# Fitting a minibinder to a UspA domain

The surface this binder covers on its target, a bacterial UspA domain-containing protein, combines a largely hydrophobic strand with flanking helices and loops that carry many polar groups. All structures and effects on binding described here are computed, not measured.

The target sequence: MINQAKYQNILLCTDYSKDAEMAFVHAYDQANKYKAKLHIMNVIPSVNPCKVQISEKSMSKKKSDKTDEHHSLQELGALKKVYNKRCIDLPNYEFVIKIGSPDVKIIRYSQKNNIDMIILGTAGRHETKRLTYVRTAANVSKYANCQVITIGNPKY

The starting minibinder, 66 residues long: EYYYVMVHNKDGLALVRNEIPEDQSLEDWKNYFEEQGYDVLSAEERIEETPKGLARVGYYLLRRRQ

Predicted starting complex, target first:
């Protein structure tokens, strides 16, 4: 009773890692408990400066946009492949792809969509730098207007 | 698998709860969080009931280093 109205929108940001799997389990349990909408987000890194040559094709602003669009569509499919069947029993869920800096996109999305709780796994794939993960969680915690939870596995 | 749950606040403080594996100690986990860039302000181990039986559970108050 006490917490039902407090959490209406829950955001999971995932990178498909083993830690993200536990973060999903936690996010699913929270969404189920509060009957909240589960937003499942993956943030794709920004395209590096070398793609400037693609953008410089004078004939094809469309080709540059088309490449980014194809990456977003591919990543949306991958996100759904991992999570869609696992979310079917939830009353409300949505998949989101963003391109850019994880902390910026998480913060902006949370503000625009009235996210009440943000759940992150430990960031990165194999060999992901721990400092980068701490910085993302710190920035999100500092600027988000809601609770921020991280789920981690030390691998020791 | 042994996972921790960390709840962050705006002041750079974080509260952590985890089940401590039988072959690990509270000190091992304090060192882990320090390696992750946190100062461990306090740490406490308790015995708690879980669905799998009694477990050693750590509670940590952390502060993110500048």
């Amino acid at each position: 009773m006490i917490n039902q109205a407090k959490y209406q929108n829950i955001l999971l940001c995932t990178d498909y890692s083993k830690d993200a799997e536990m973060a999903f389990v936690h996010a699913y349990d929270q969404a189920n408990k509060y009957k909240a909408k589960l937003h499942i987000m993956n943030v794709i890194p920004s395209v590096n400066p070398c793609k400037v040559q693609i953008s410089e094709k004078s004939m094809s602003k469309k080709k540059s946009d088309k490449t980014d669009e194809h990456h977003s569509l591919q990543e949306l499919g991958a996100l759904k492949k991992v999570y869609n069947k696992r979310c079917i029993d939830l009353p409300n869920y949505e998949f989101v792809i963003k391109i850019g800096s994880p902390d910026v996109k998480i913060i902006r999305y949370s503000q625009k969509n009235n996210i009440d709780m943000i759940i992150l796994g430990t960031a990165g794939r194999h060999e992901t730098k721990r400092l980068t993960y701490v910085r993302t969680a710190a920035n999100v915690s500092k600027y988000a207007n809601c609770q921020v939870i991280t789920i981690g596995n030390p691998k020791y | 698998e042994y996972y921790y749950v960390m709840v962050h606040n705006k002041d750079g403080l974080a509260l952590v709860r985890n089940e401590i594996p039988e072959d690990q100690s509270l000190e091992d986990w304090k060192n882990y969080f320090e390696e992750q860039g946190y100062d461990v302000l306090s740490a406490e181990e308790r015995i708690e009931e879980t669905p799998k039986g009694l477990a050693r559970v750590g509670y940590y108050l952390l502060r993110r280093r500048q």

The starting design has no reliably predicted position on the target. Each trial adds mutations to the running best and is compared with it. Mutated residues always belong to the binder.

## The binder's first strand, helix and loops

Putting isoleucine in place of Met6, asparagine in place of Glu19 and valine in place of Thr50 makes predicted binding weaker. Position 6 lies in the first strand and the others in loops, but the binder's placement is too uncertain to explain the result.

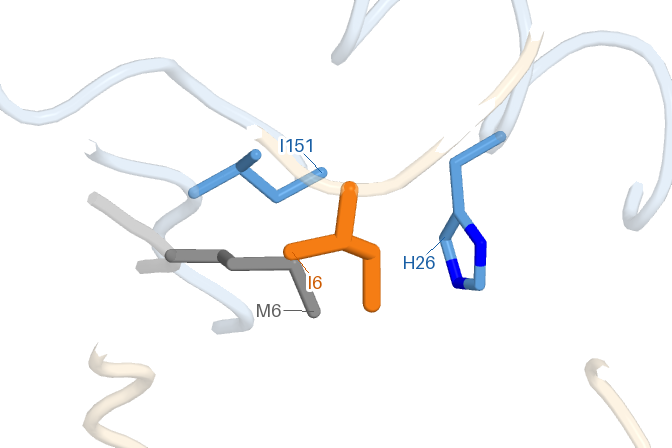
Isoleucine replacing Met6 near target His26 and Ile151, with the old binder laid onto the new pose (old side chain gray, new orange, target residues blue). Each close-up shows one of several predicted models, with close polar atoms joined by dashes; the text counts only contacts that most of the models share.

Carrying leucine in place of Tyr3 and methionine in place of Val7, the binder forms a weaker modelled interaction than the running best. The first strand loses an aromatic ring and a strand-favoring valine, and its contacts remain unclear.

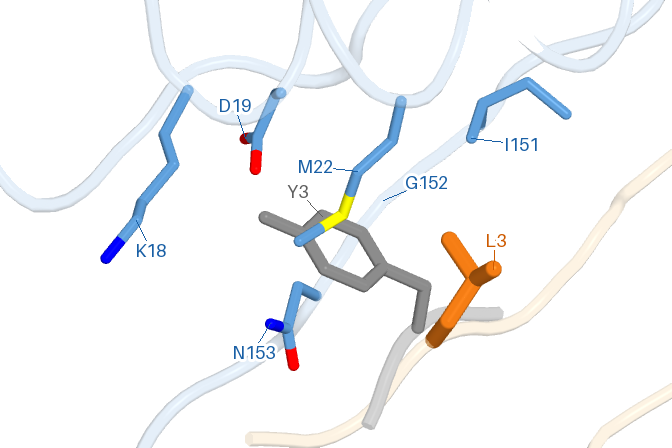
Leucine replacing Tyr3, with target Asp19, Met22 and Ile151.

The variant with glutamate in place of both Val5 and Met6, threonine in place of Val7 and tyrosine in place of third-strand Arg64 is expected to bind less well. Making a hydrophobic stretch polar may be costly, though there is no dependable pose to check.

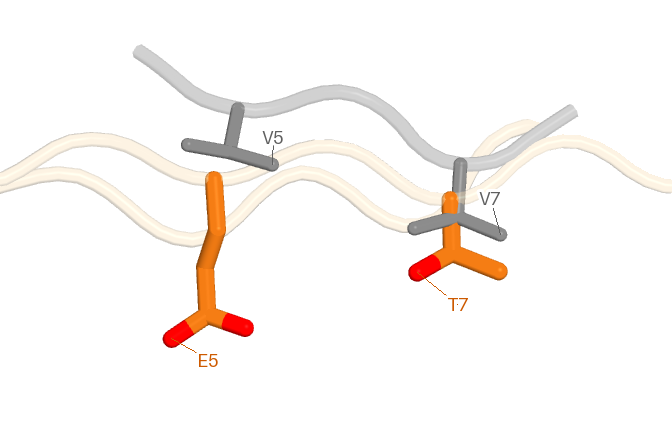
Glutamate replacing Val5 and threonine replacing Val7, with the old binder laid onto the new pose.

Tryptophan in place of Tyr3, with alanine in place of His8, makes computed binding weaker. One first-strand side chain grows and another shrinks, and the binder still finds no clear site.

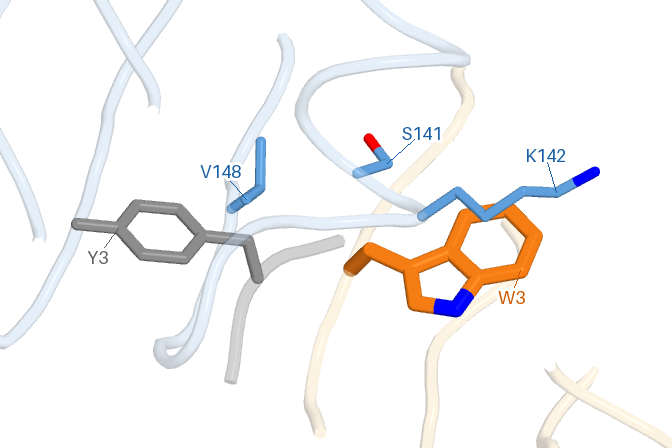
Tryptophan replacing Tyr3 near target Ser141, Lys142 and Val148, with the old binder laid onto the new pose.

With arginine in place of Tyr32 and leucine in place of Glu35, the predicted interaction roughly matches that of the running best. These helix mutations leave the placement unresolved, and the starting design stays.

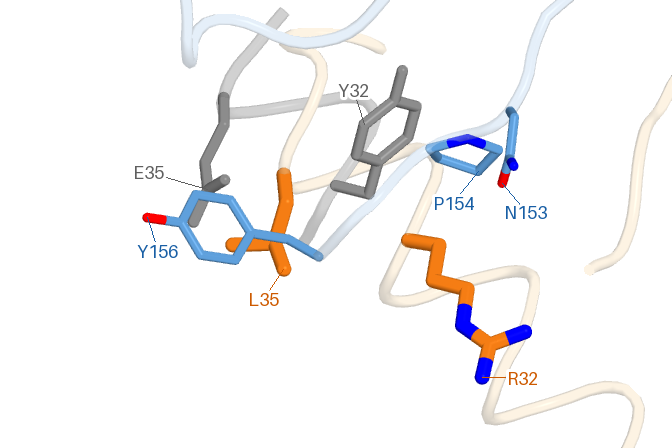
Arginine replacing Tyr32 and leucine replacing Glu35, with target Asn153, Pro154 and Tyr156.

The variant with isoleucine in place of Met6, serine in place of Asp23 and arginine in place of Lys52 is expected to bind better. A defined pose emerges. Ile6 forms a backbone hydrogen bond with target Thr150, as paired strands do. In the loops, Arg52 rests against target Tyr143 and hydrogen-bonds to Asn145, while Ser23 has no lasting contact. Their separate contributions are unknown, and all three carry forward.

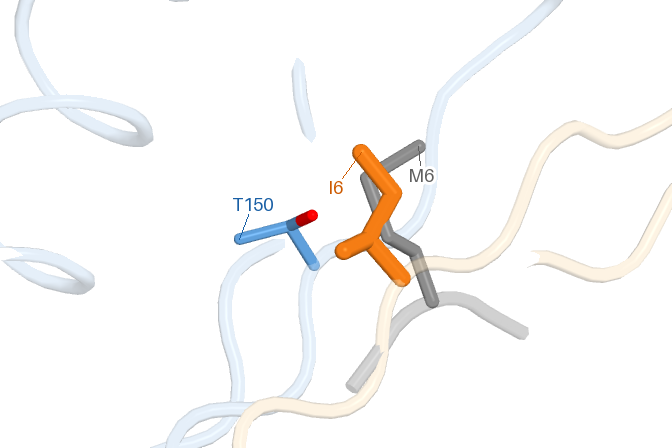
Isoleucine replacing Met6, with target Thr150.

## The target's strand and neighboring helix

Putting phenylalanine in place of Tyr2, serine in place of Asn9 and asparagine in place of Leu62 makes predicted binding much weaker. In the running best, Tyr2 lies against target Pro154, Asn9 hydrogen-bonds to target Gln147, and Leu62 grazes target Met22. The pose now becomes uncertain. Serine may be too short for that bond, or a polar residue may unsettle the third strand.

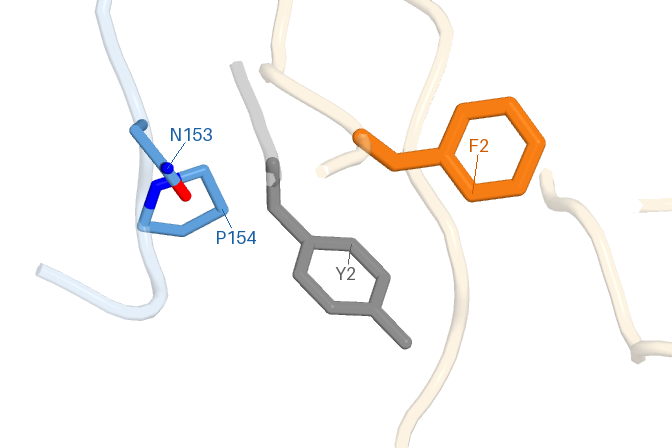
Phenylalanine replacing Tyr2, with target Asn153 and Pro154.

Carrying glutamine in place of Glu1, leucine in place of Lys10 and valine in place of Gln24, the binder forms a weaker modelled interaction. Glu1 only brushes target Lys18, but Lys10 hydrogen-bonds to the target backbone at Ala144 and Cys146, and Gln24 to target Tyr7 and Gln147. Hydrocarbon side chains cannot make these bonds, which may be why the defined pose disappears.

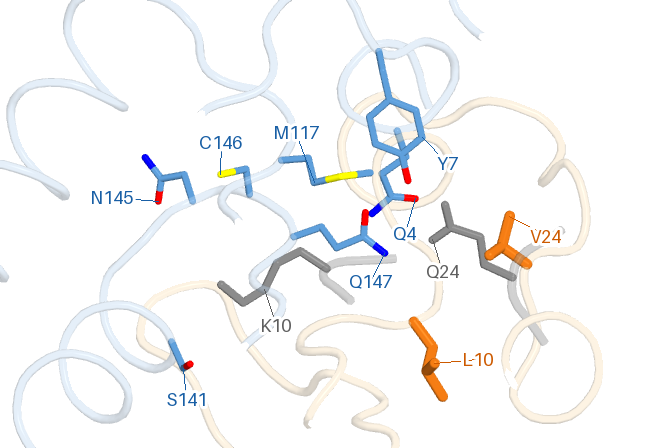
Leucine replacing Lys10 and valine replacing Gln24, laid onto the earlier pose near target Tyr7, Cys146 and Gln147.

The variant with leucine in place of Tyr32 and tyrosine in place of Leu62 is expected to bind far less well. Tyr32 both leans on target His26 and hydrogen-bonds to it, and leucine has neither ring nor hydroxyl. Added bulk near target Met22 could also hurt, though the variant cannot be placed reliably.

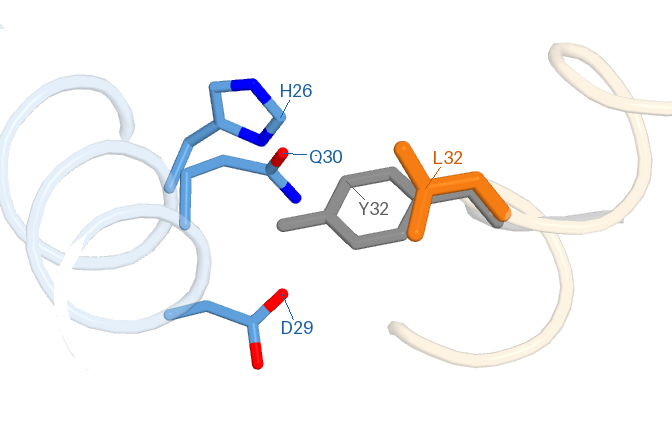
Leucine replacing Tyr32, laid onto the earlier pose near target His26, Asp29 and Gln30.

## Around target Lys142 and Tyr143

Asparagine in place of Glu19, with valine in place of Thr50, makes predicted binding stronger. Val50 nestles against target Lys142, which threonine only skims, plausibly because a methyl suits lysine's hydrocarbon stem better than a hydroxyl does. Asn19 has no steady partner. Elsewhere, binder Arg17 gains a salt bridge with target Asp116 and binder Pro21 meets target Lys6 and Tyr7, while some packing against target Asp19, Met22 and His26 is lost.

Both mutations are kept. This design differs from the first trial's only by Ser23 and Arg52, so the same mutations can fare differently in another background.

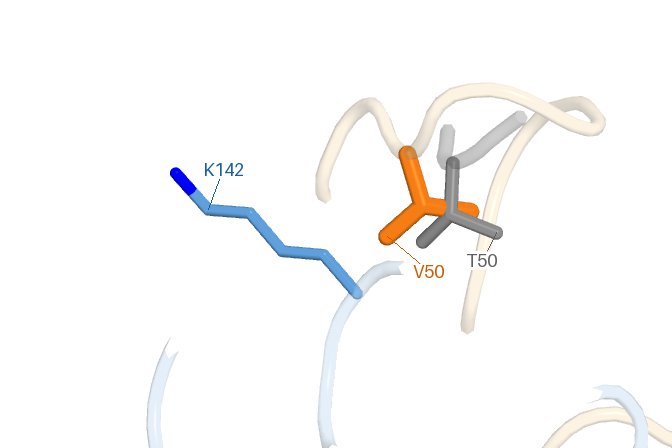
Valine replacing Thr50, with target Lys142.

Carrying aspartate in place of Leu15, phenylalanine in place of Tyr38, proline in place of Glu49 and alanine in place of Pro51, the binder forms a stronger computed interaction. Ala51 keeps proline's contact with target Tyr143 and adds a backbone hydrogen bond to Lys142, perhaps because alanine has the backbone NH that proline lacks. Phe38 still sits against target Met22, Asp15 just reaches target Asn145, and position 49 stays out of steady contact. Binder Tyr3, His8 and Arg17 also gain contacts with target Ile151, Val148 and Asn145, respectively. All four mutations carry forward and share the credit.

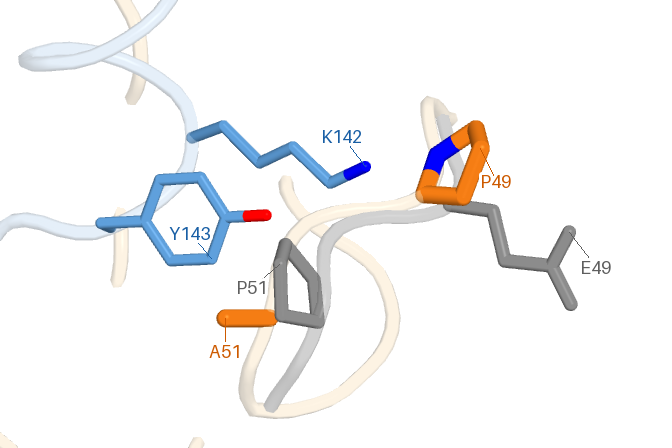
Alanine replacing Pro51 and proline replacing Glu49, with target Lys142 and Tyr143.

The variant with leucine in place of Ile6, histidine in place of Tyr32, alanine in place of Val50 and glutamine in place of Leu61 is expected to bind far less well. Leu6 retains the backbone bond to target Thr150, but His32 loses tyrosine's hydrogen bonds to target His26 and Asp29. Ala50 scarcely reaches target Lys142, and Gln61 gives up leucine's contact with target Pro154. These losses probably add up.

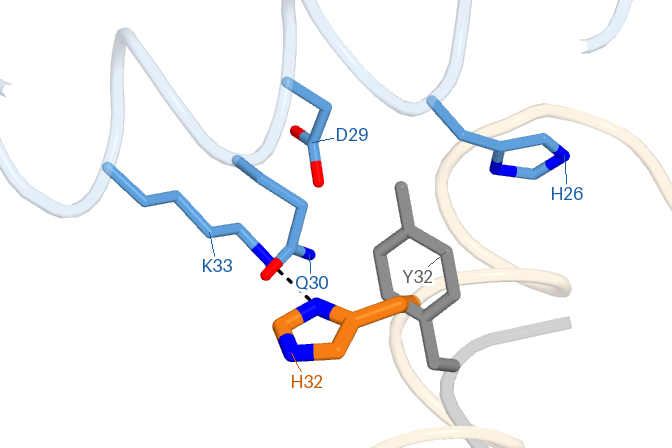
Histidine replacing Tyr32, with target His26, Asp29, Gln30 and Lys33.

## The paired strands and surrounding loops

Tryptophan in place of both Tyr4 and Asn19 makes predicted binding much weaker. Trp4 preserves the backbone bond to target Gly152 and the contact with Pro154. In the running best, Asn19 now hydrogen-bonds to the backbone of target Lys6 and touches Asp116, whereas Trp19 merely grazes Lys6. Binder Tyr3 and His8 also lose packing against the target strand, suggesting that the bulk disturbs the fit.

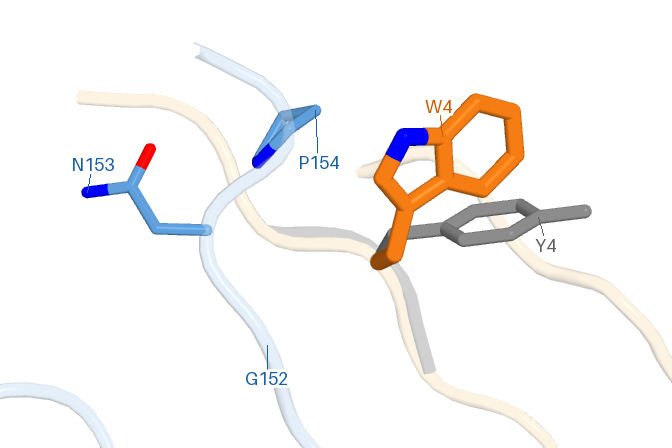
Tryptophan replacing Tyr4, with target Gly152, Asn153 and Pro154.

With histidine in place of Asn9, phenylalanine in place of Val50 and glutamine in place of Ala51, the modelled interaction is far weaker than that of the running best. His9 still bonds to target Gln147 and Phe50 still meets target Lys142, but Gln51 loses the backbone bond to that lysine and most contact with Tyr143. Binder Lys10 loses its bond to target Cys146, and binder Val16 leaves target Asn145. Larger side chains may be displacing the loop.

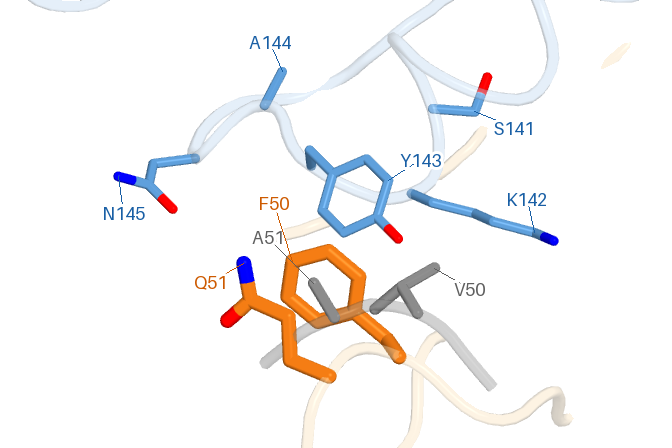
Glutamine replacing Ala51 and phenylalanine replacing Val50, with target Ser141 through Asn145.

The variant with alanine in place of Glu1, serine in place of His8, glutamine in place of Asn19 and isoleucine in place of Leu61 is expected to bind far less well. Its pose is unreliable. Glu1 has no steady contact to lose, but serine probably cannot fill the space His8 occupies against target Ser141 and Val148. The subtler changes could disturb contacts with target Lys6 and Pro154.

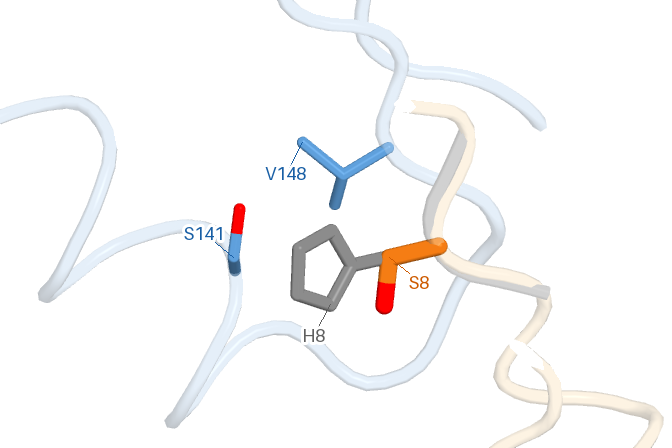
Serine replacing His8, with target Ser141 and Val148.

Isoleucine in place of Asn18, with phenylalanine in place of Leu62, makes computed binding much weaker and the placement uncertain. The original residues only brush target Ala5 and Met22, so their contacts do not explain so large a drop.

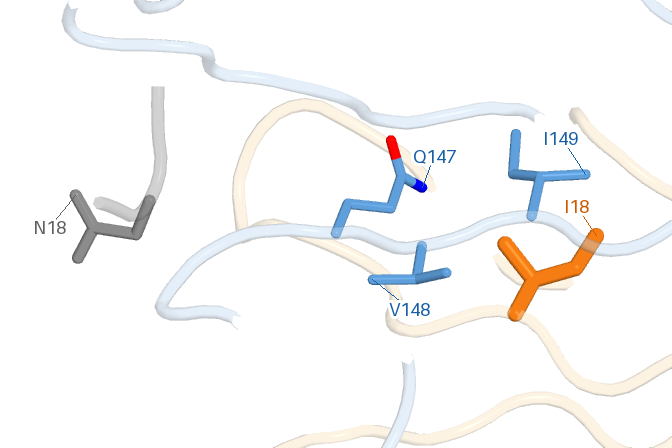
Isoleucine replacing Asn18, laid onto the earlier pose near target Gln147, Val148 and Ile149.

## The whole interface

The overall best design carries Ile6, Asp15, Asn19, Ser23, Phe38, Pro49, Val50, Ala51 and Arg52. It has a confidently modelled interface and is predicted to bind far better than the start.

Its sequence: EYYYVIVHNKDGLADVRNNIPESQSLEDWKNYFEEQGFDVLSAEERIEPVARGLARVGYYLLRRRQ

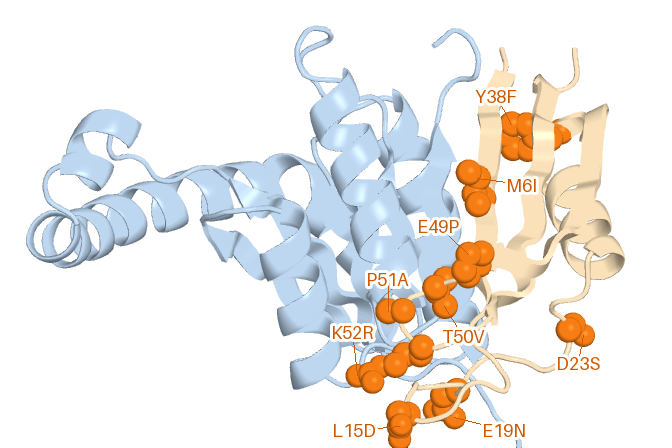
The final complex, with the target pale blue, the binder pale orange and side chains that differ from the start as orange spheres.

The predictions favor a binder strand paired with the target's, through backbone bonds from positions 4, 6 and 8 to target Gly152, Thr150 and Val148. Aromatic and hydrophobic side chains surround it: Tyr2, Tyr4 and Leu61 cover target Pro154, Tyr3 and Val5 meet Ile151, Val7 and Trp29 meet Ile149, and Phe38 meets Met22.

Among polar contacts, they favor Asn9 and Gln24 for target Gln147, Lys10 for the target backbone nearby, Arg17 for target Asp116, a compact Asn19 beside target Lys6, and Tyr32 for target His26 and Asp29. Against target Lys142, they favor a modest hydrophobic residue at 50 and a small one with a free backbone NH at 51.

Because the mutations come in groups, the cautions are inferences. The predictions argue against charging the first strand's hydrophobic middle, shrinking His8, removing the hydrogen-bonding groups at 10, 24 and 32, crowding positions 19, 50 and 51, or replacing Leu62.